The target is a DUF2642 domain-containing protein: MMSEEELDGYRQSGEKVRVVRDGIRENDVRGIVIAWDDEHVLIRRPNRNVAKLSRSYIIQPSKDPRIDPLESSQPLESDQE

The starting binder is a nanobody, numbered sequentially along its chain: EVQLVESGGGLVQPGGSLRLSCAASGFTFSSYDMGWFRQAPGQEREFVAWILGSDGDTYYSDSAKGRFTISRDNAKNTVYLQMNSLKPEDTGVYFCAKADSDKYGDGITGSWGQGTQVTVSS

Predicted structure:
Amino acid sequence: MMSEEELDGYRQSGEKVRVVRDGIRENDVRGIVIAWDDEHVLIRRPNRNVAKLSRSYIIQPSKDPRIDPLESSQPLESDQE
Amino acid sequence: EVQLVESGGGLVQPGGSLRLSCAASGFTFSSYDMGWFRQAPGQEREFVAWILGSDGDTYYSDSAKGRFTISRDNAKNTVYLQMNSLKPEDTGVYFCAKADSDKYGDGITGSWGQGTQVTVSS
């Protein structure tokens, strides 16, 4: 889960972020971070609306390469031994 | 059958005040976040204020902070926008908005009213 400091950095800079919700690029939410609480983040989309999203999603700068949540999973090593 | 009906707009001098209302029907009002957006001619619709259904916490754009207050009355299914210290830059059509839940259960603005015109001019 993203830290309070990272979220505040996005909010202050107004940098456009990508919120990755699953492995399907078309399901991403893009916009600017405006607020958050313990469970949710508020994203202002540029010309539409506000989205309230789970804070557990991957949030990254829109200009960075997309992080695929399925590829970032850690396998459990104990099952092999 | 979600219906959002804005009212309270009008012509006002700079420094004046207006209170906008949004009567909502067709859904369990207290369960949904609500907000206000505005659009000036030739401009994109922009965020003004947002209020959560869960606890009533409020959020404002930089241009609205300190001058505008969003509130809700769950007993009357109504969202309000109190606008003080109005400036010509506040001129535009003000839209009431309701969050919808998408397939992830996330709340994304999905329903709009028809809008009410606010004109700030001397």
């Amino acid at each position: 889960m993203m830290s309070e400091e990272e979220l505040d950095g996005y909010r202050q800079s107004g940098e456009k972020v990508r919120v990755v919700r699953d492995g399907i690029r078309e399901n991403d939410v893009r916009g600017i971070v405006i607020a958050w609480d313990d469970e949710h983040v508020l994203i202002r989309r540029p010309n539409r609306n506000v989205a309230k999203l789970s804070r557990s999603y991957i949030i990254q700068p829109s200009k960075d390469p997309r992080i695929d949540p399925l590829e970032s999973s850690q396998p459990l090593e104990s099952d092999q031994e | 059958e979600v219906q959002l009906v804005e009212s309270g707009g009008g012509l006002v001098q700079p420094g004046g005040s207006l209170r906008l209302s949004c009567a909502a029907s067709g859904f369990t009002f207290s369960s949904y976040d609500m907000g206000w957006f505005r659009q000036a001619p030739g401009q994109e619709r922009e965020f003004v204020a947002w209020i959560l259904g869960s606890d009533g916490d409020t959020y404002y754009s930089d241009s609205a902070k300190g001058r505008f207050t969003i509130s809700r009355d769950n007993a009357k299914n109504t969202v309000y926008l109190q606008m003080n210290s109005l400036k010509p830059e506040d001129t535009g059509v003000y839209f009431c908005a309701k969050a919808d839940s998408d397939k992830y259960g996330d709340g994304i603005t999905g329903s709009w009213g028809q809008g009410t015109q606010v004109t700030v001019s001397s």

None of these binders was made or tested, so all structures and binding effects are predictions.

Problem, round 1: How do the binder mutations D33->N and T109->S look for binding?

Solution: Poor; predicted binding deteriorates, and the starting sequence remains the working design. Asparagine lacks the charge for D33's salt bridge to target K52, while serine removes a methyl group beside target N49 and V50. The variant cannot be placed reliably, so its contacts are unknown.

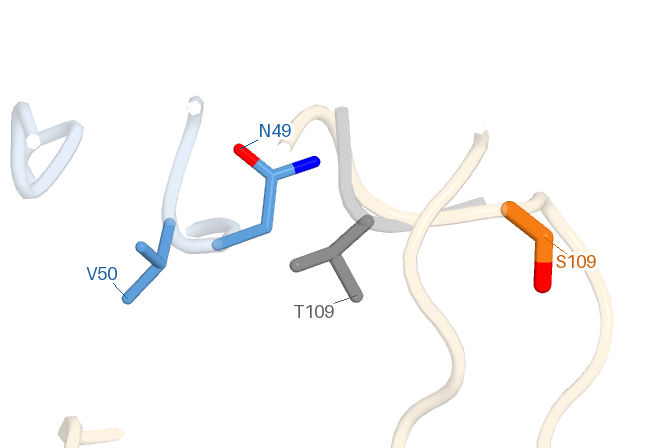
T109->S with target N49 and V50, showing the old side chain in gray, the new in orange and the target in blue. Each close-up shows one of several predicted models, with close polar atoms joined by dashes; the text counts only contacts that most of the models share.

Problem, round 2: Is W50->F with Y104->L a gain, a loss or neutral for binding?

Solution: A predicted loss. Binder W50 rests against target L42 and V50, while Y104 touches target R21 and hydrogen-bonds to D22 and N27. Smaller replacements may cover these surfaces less well, though their placement is uncertain.

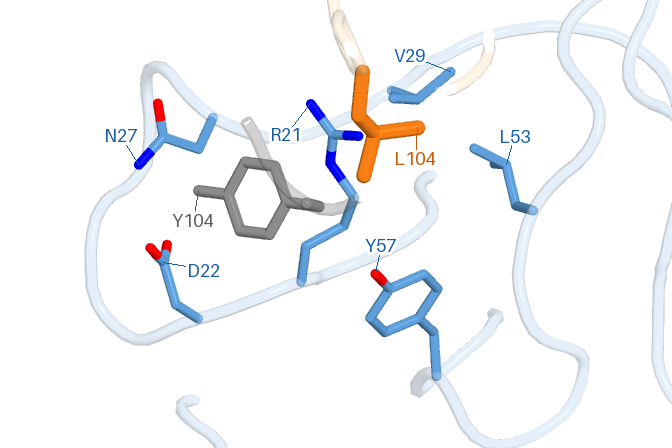
Y104->L with target R21, D22 and N27.

Problem, round 3: Following Y59->D, how does the binder compare with the working design?

Solution: It is predicted to bind worse. The tyrosine lies against target A35 and L42. No dependable structure emerges for the variant, but a short, charged aspartate probably suits that nonpolar patch poorly.

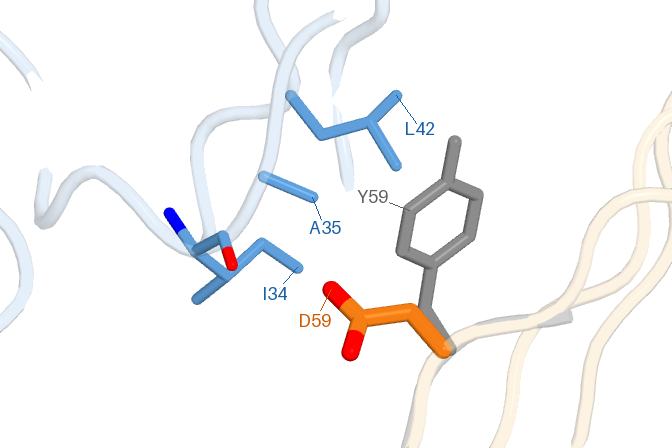
Y59->D with target I34, A35 and L42.

Problem, round 4: Could G107->R with I108->F give the binder a tighter hold?

Solution: No, a looser hold is expected. G107 makes a backbone hydrogen bond with target K52, and I108 touches target A51. Both mutations add bulk, but without a trustworthy structure the contacts do not explain the loss.

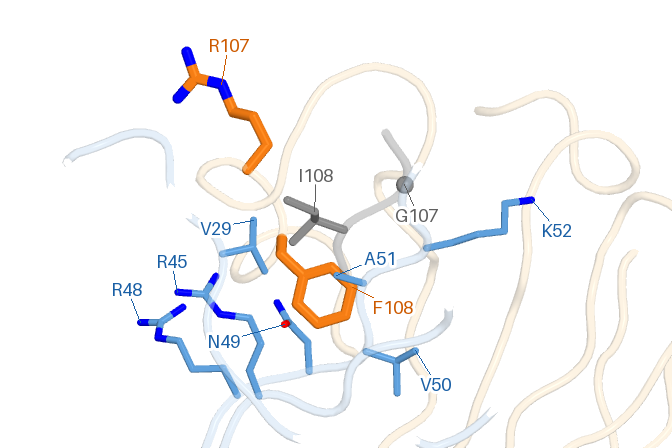
G107->R and I108->F with target R45, A51 and K52.

Problem, round 5: Is the binder improved by Y59->T with Y104->W?

Solution: It appears not; computed binding worsens and the arrangement becomes uncertain. Threonine offers target A35 and L42 less surface, and tryptophan may not reproduce the tyrosine's hydrogen bonds to target D22 and N27. Either could be responsible.

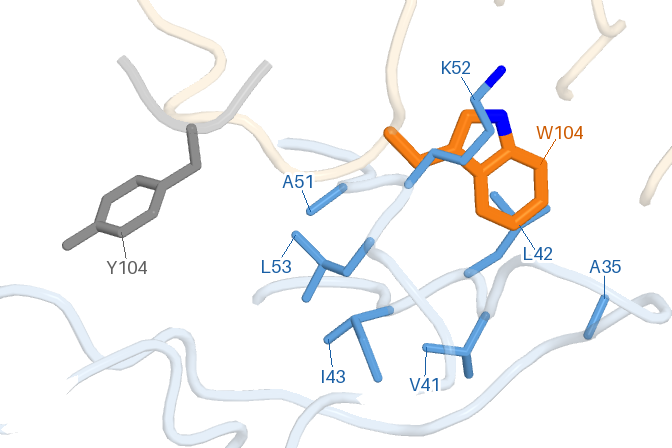
Y104->W with target L42, K52 and L53.

Problem, round 6: Which binds more strongly, the working design or the variant with D33->R and G107->L?

Solution: The working design, by prediction. Arginine reverses the charge that pairs with target K52, and leucine adds a side chain beside that lysine. Repulsion is plausible, although the new contacts are unresolved.

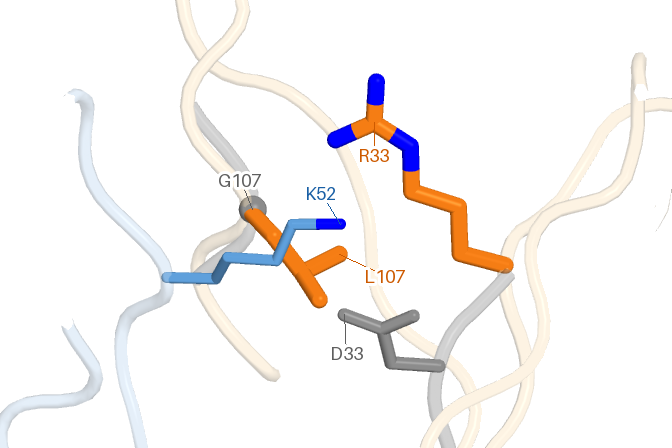
D33->R and G107->L with target K52.

Problem, round 7: How does D102->E look for binding?

Solution: Poor; modelled binding deteriorates. D102, in the binder's CDR3 loop, forms a salt bridge with target R21. Glutamate keeps the charge and adds just one carbon, yet the variant finds no convincing fit, suggesting that reach matters here.

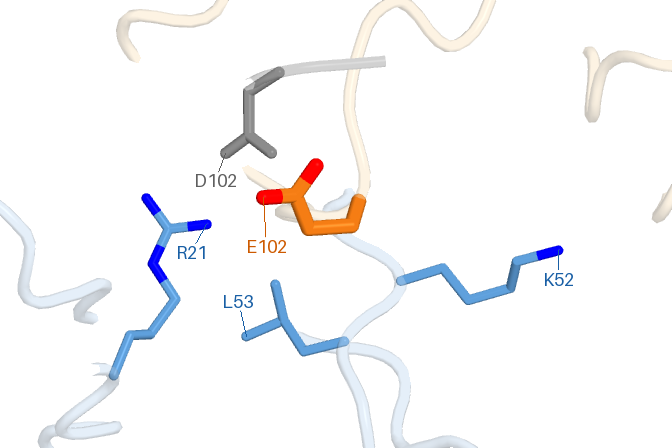
D102->E with target R21, K52 and L53.

Problem, round 8: Does D33->W with G107->F count as gain, loss or neutral?

Solution: Loss, as computed, with no reliable geometry. Both positions meet target K52, by a salt bridge and a backbone hydrogen bond respectively. Tryptophan cannot supply the salt bridge, but its effect is not separated from the phenylalanine's.

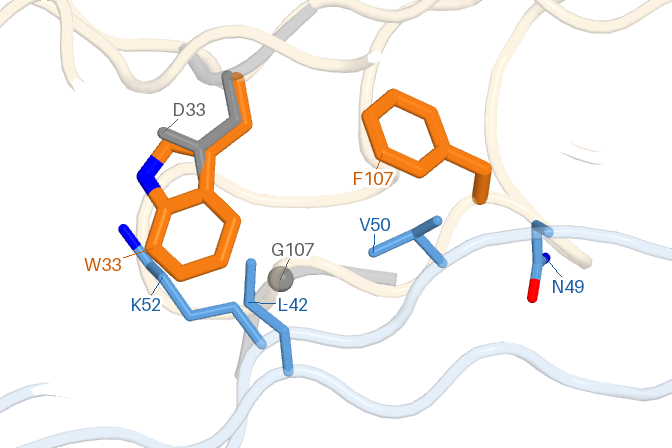
D33->W and G107->F with target L42, V50 and K52.

Problem, round 9: Following W50->L and G107->I, how does the binder compare with the working design?

Solution: It is expected to bind worse. Leucine removes the broad ring covering target L42 and V50, and branched isoleucine may strain the backbone paired with target K52. Neither explanation can be checked, as the placement is doubtful.

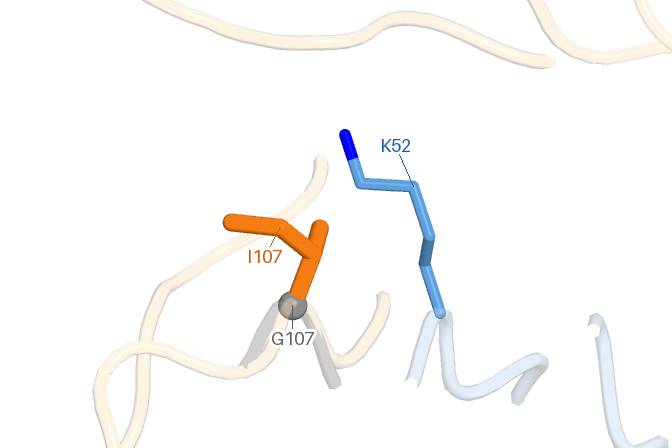
G107->I with target K52.

Problem, round 10: Could T109->R tighten the hold on the target?

Solution: No, the predicted hold is looser. T109 sits against target N49 and hydrogen-bonds with N49 and V50, largely through backbone atoms. A long arginine may disrupt this close pairing, though where it settles is unclear.

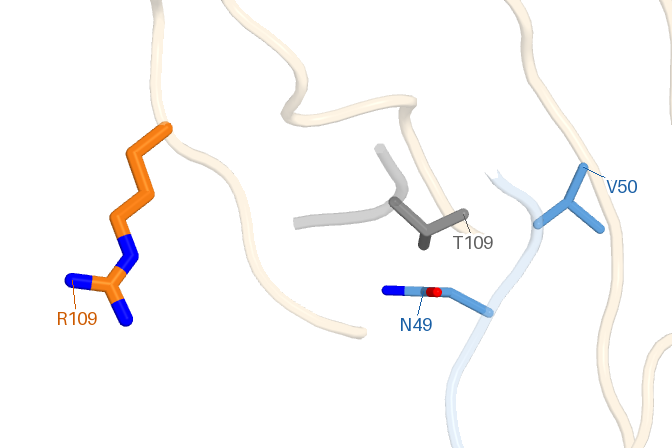
T109->R with target N49 and V50.

Problem, round 11: Do D102->L and D106->N improve the binder?

Solution: It appears not; predicted binding worsens. Both aspartates form salt bridges with target R21, and D106 also contacts target L53 and Y57. The variant lacks a well-defined fit, perhaps because R21 loses both charged partners.

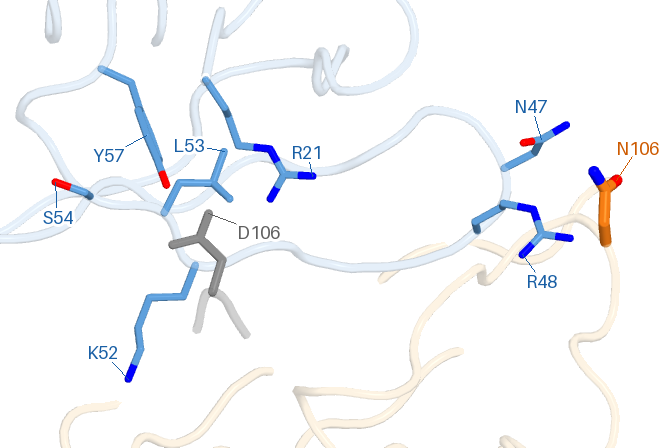
D106->N with target R21, L53 and Y57.

Problem, round 12: How does D102->E with D106->Y rank against the working design?

Solution: The working design is predicted to bind more strongly, and the variant's contacts are undetermined. Tyrosine removes a charge facing target R21, but D102->E is already unfavorable alone, so the tyrosine's share is unknown.

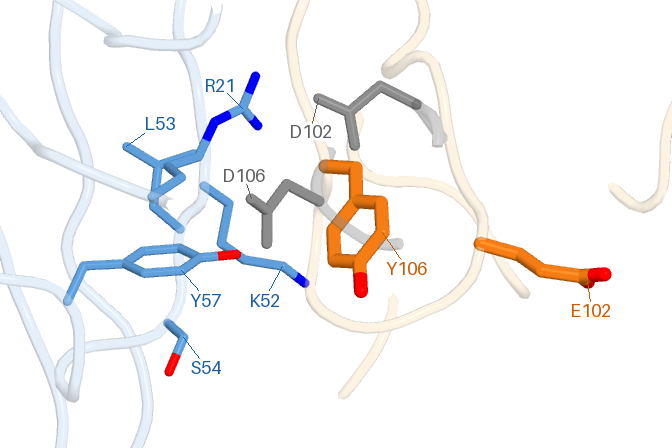
D102->E and D106->Y with target R21, L53 and Y57.

Problem, round 13: How does I108->E look for binding?

Solution: Promising: predicted binding improves, and E108 enters the working design. Isoleucine touches only target A51. Glutamate keeps that contact, meets target N49 and forms a salt bridge with target R45, so it seems to supply both a carbon stem for packing and a complementary charge. Elsewhere, binder W50 reaches target K52, while binder Y59 and T109 gain hydrogen bonds to target H40 and N49, respectively.

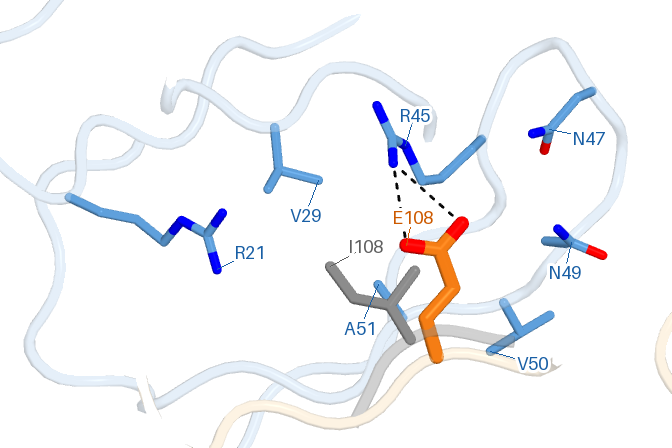
I108->E with target R45, N49 and A51.

Problem, round 14: Is W50->F with Y104->W a gain, a loss or neutral?

Solution: A large predicted loss, with no credible placement. The ring against target L42, V50 and K52 shrinks, while the one against target R21, D22 and N27 grows. Aromatic character alone seems insufficient at one or both positions.

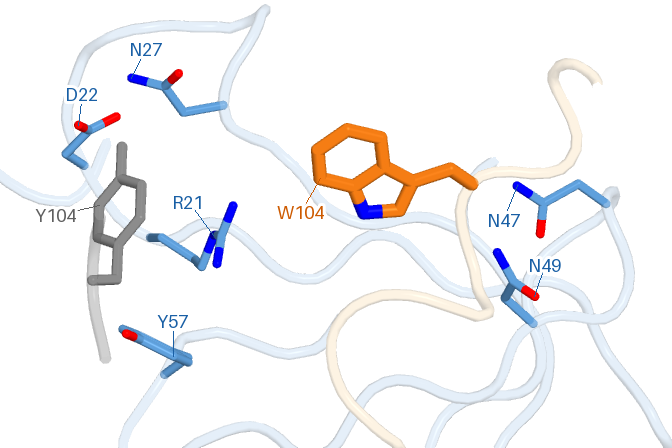
Y104->W with target R21, D22 and N27.

Problem, round 15: Following D55->N and D57->R, how does the binder compare with the working design?

Solution: It is predicted to bind far better, and both CDR2 mutations are kept. Binder D57 sits near the like charge of target D37, whereas R57 forms salt bridges with target D37, D38 and E39. Binder D55 has no steady contact, and N55 only grazes target E39. Turning repulsion into attraction at this acidic loop probably helps, although neither mutation is tried alone.

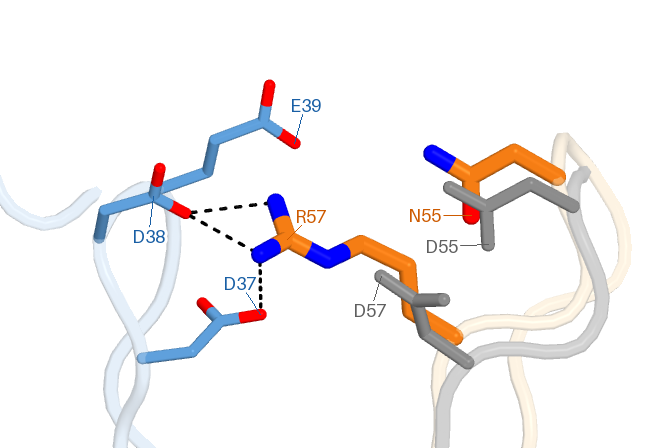
D55->N and D57->R with target D37, D38 and E39.

Problem, round 16: Could L52->D with G107->Y give a tighter hold?

Solution: Yes, the modelled hold is tighter, and both join the working design. Binder L52 simply touches target K52, whereas D52 forms a salt bridge with it. Y107 preserves glycine's backbone hydrogen bond and lays a side chain against the same lysine. Binder Y59 also meets that lysine, while losing its hydrogen bond to target H40. Surrounding target K52 with charge and rings may explain the joint gain.

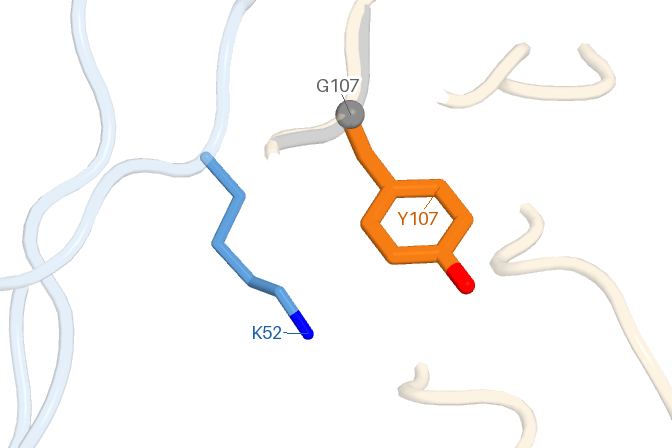
G107->Y with target K52.

Problem, round 17: Is the binder improved by E108->D with T109->S?

Solution: It appears not; computed binding worsens greatly. D108 still pairs with target R45 and hydrogen-bonds to target N49, and S109 retains the bonds involving backbone atoms. However, their packing against target N49 and A51 disappears, along with a threonine hydrogen bond to N49. The smaller pair probably fits less snugly, even though binder F47 gains contact with target V50.

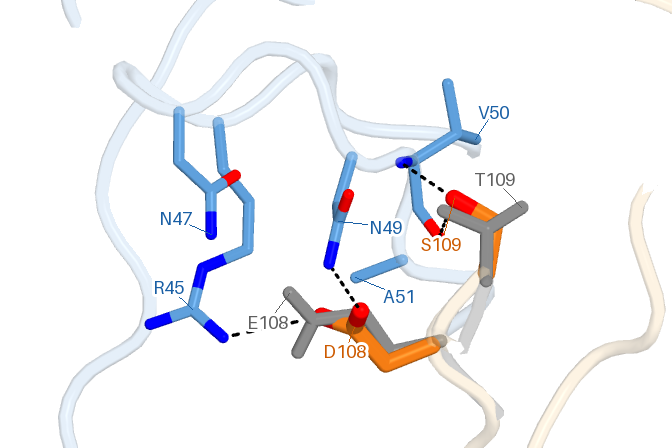
E108->D and T109->S with target R45, N49, V50 and A51.

Problem, round 18: Which binds more strongly, the Y107->R variant or the working design?

Solution: Neither; the predictions look equivalent, so Y107 stays. Both residues make the backbone hydrogen bond and lie against target K52, suggesting that a long side chain can substitute for the ring. Binder T109 loses its packing against target N49, and binder K65 nears the like charge of target R11, without evident net cost.

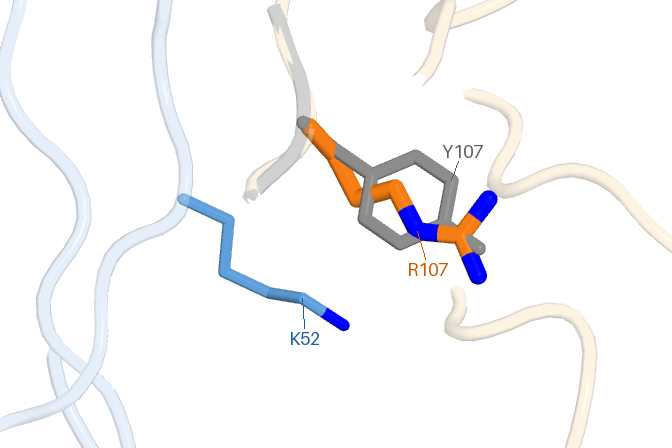
Y107->R with target K52.

Problem, round 19: How does Y104->F look for binding?

Solution: Unremarkable, with predicted binding about the same, so Y104 stays. Phenylalanine still covers target R21, D22 and N27 but loses the hydrogen bonds to the latter two. The ring may matter more than the hydroxyl, or a new hydrogen bond from binder K103 to target N27 may compensate.

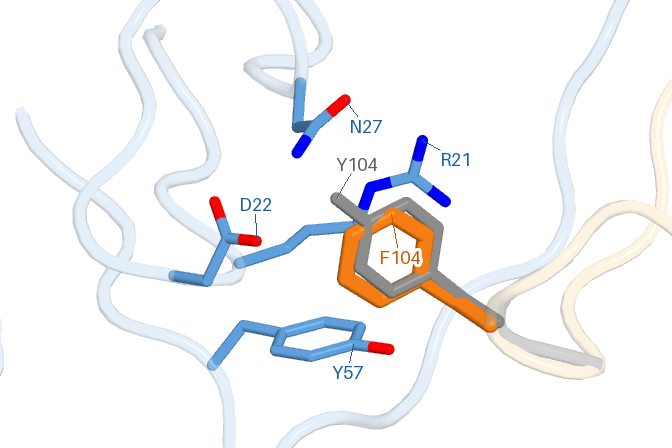
Y104->F with target R21, D22 and N27.

The best design overall carries L52->D, D55->N, D57->R, G107->Y and I108->E, and is predicted to bind far better than the start, with a confidently modelled interface: EVQLVESGGGLVQPGGSLRLSCAASGFTFSSYDMGWFRQAPGQEREFVAWIDGSNGRTYYSDSAKGRFTISRDNAKNTVYLQMNSLKPEDTGVYFCAKADSDKYGDYETGSWGQGTQVTVSS

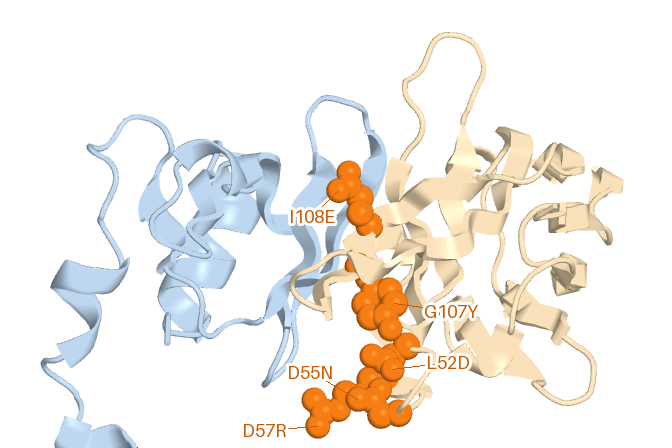
The whole final complex, with the target pale blue, the binder pale orange and the mutated side chains as orange spheres.

The predictions favor a binder that complements each charged patch on this target. That means acids at binder positions 33 and 52 for target K52, aspartates at 102 and 106 for target R21, and glutamate at 108 for target R45. The target's acidic loop around D37 and D38 suits binder R57, accompanied by a neutral N55.

Between these charges, the models favor binder W50 and Y59 over the nonpolar surface around target L42, and tyrosine or phenylalanine at 104. Binder positions 107 and 109 pair with the backbone of the target strand at K52 and V50, with tyrosine or arginine suiting 107 and threonine suiting 109.

The predictions argue against aspartate at binder position 59, arginine at 109, and combinations that remove the acids facing target R21 or K52. Even conservative changes deserve caution: lengthening D102, or trimming E108 and T109 together, preserves charge yet weakens predicted binding.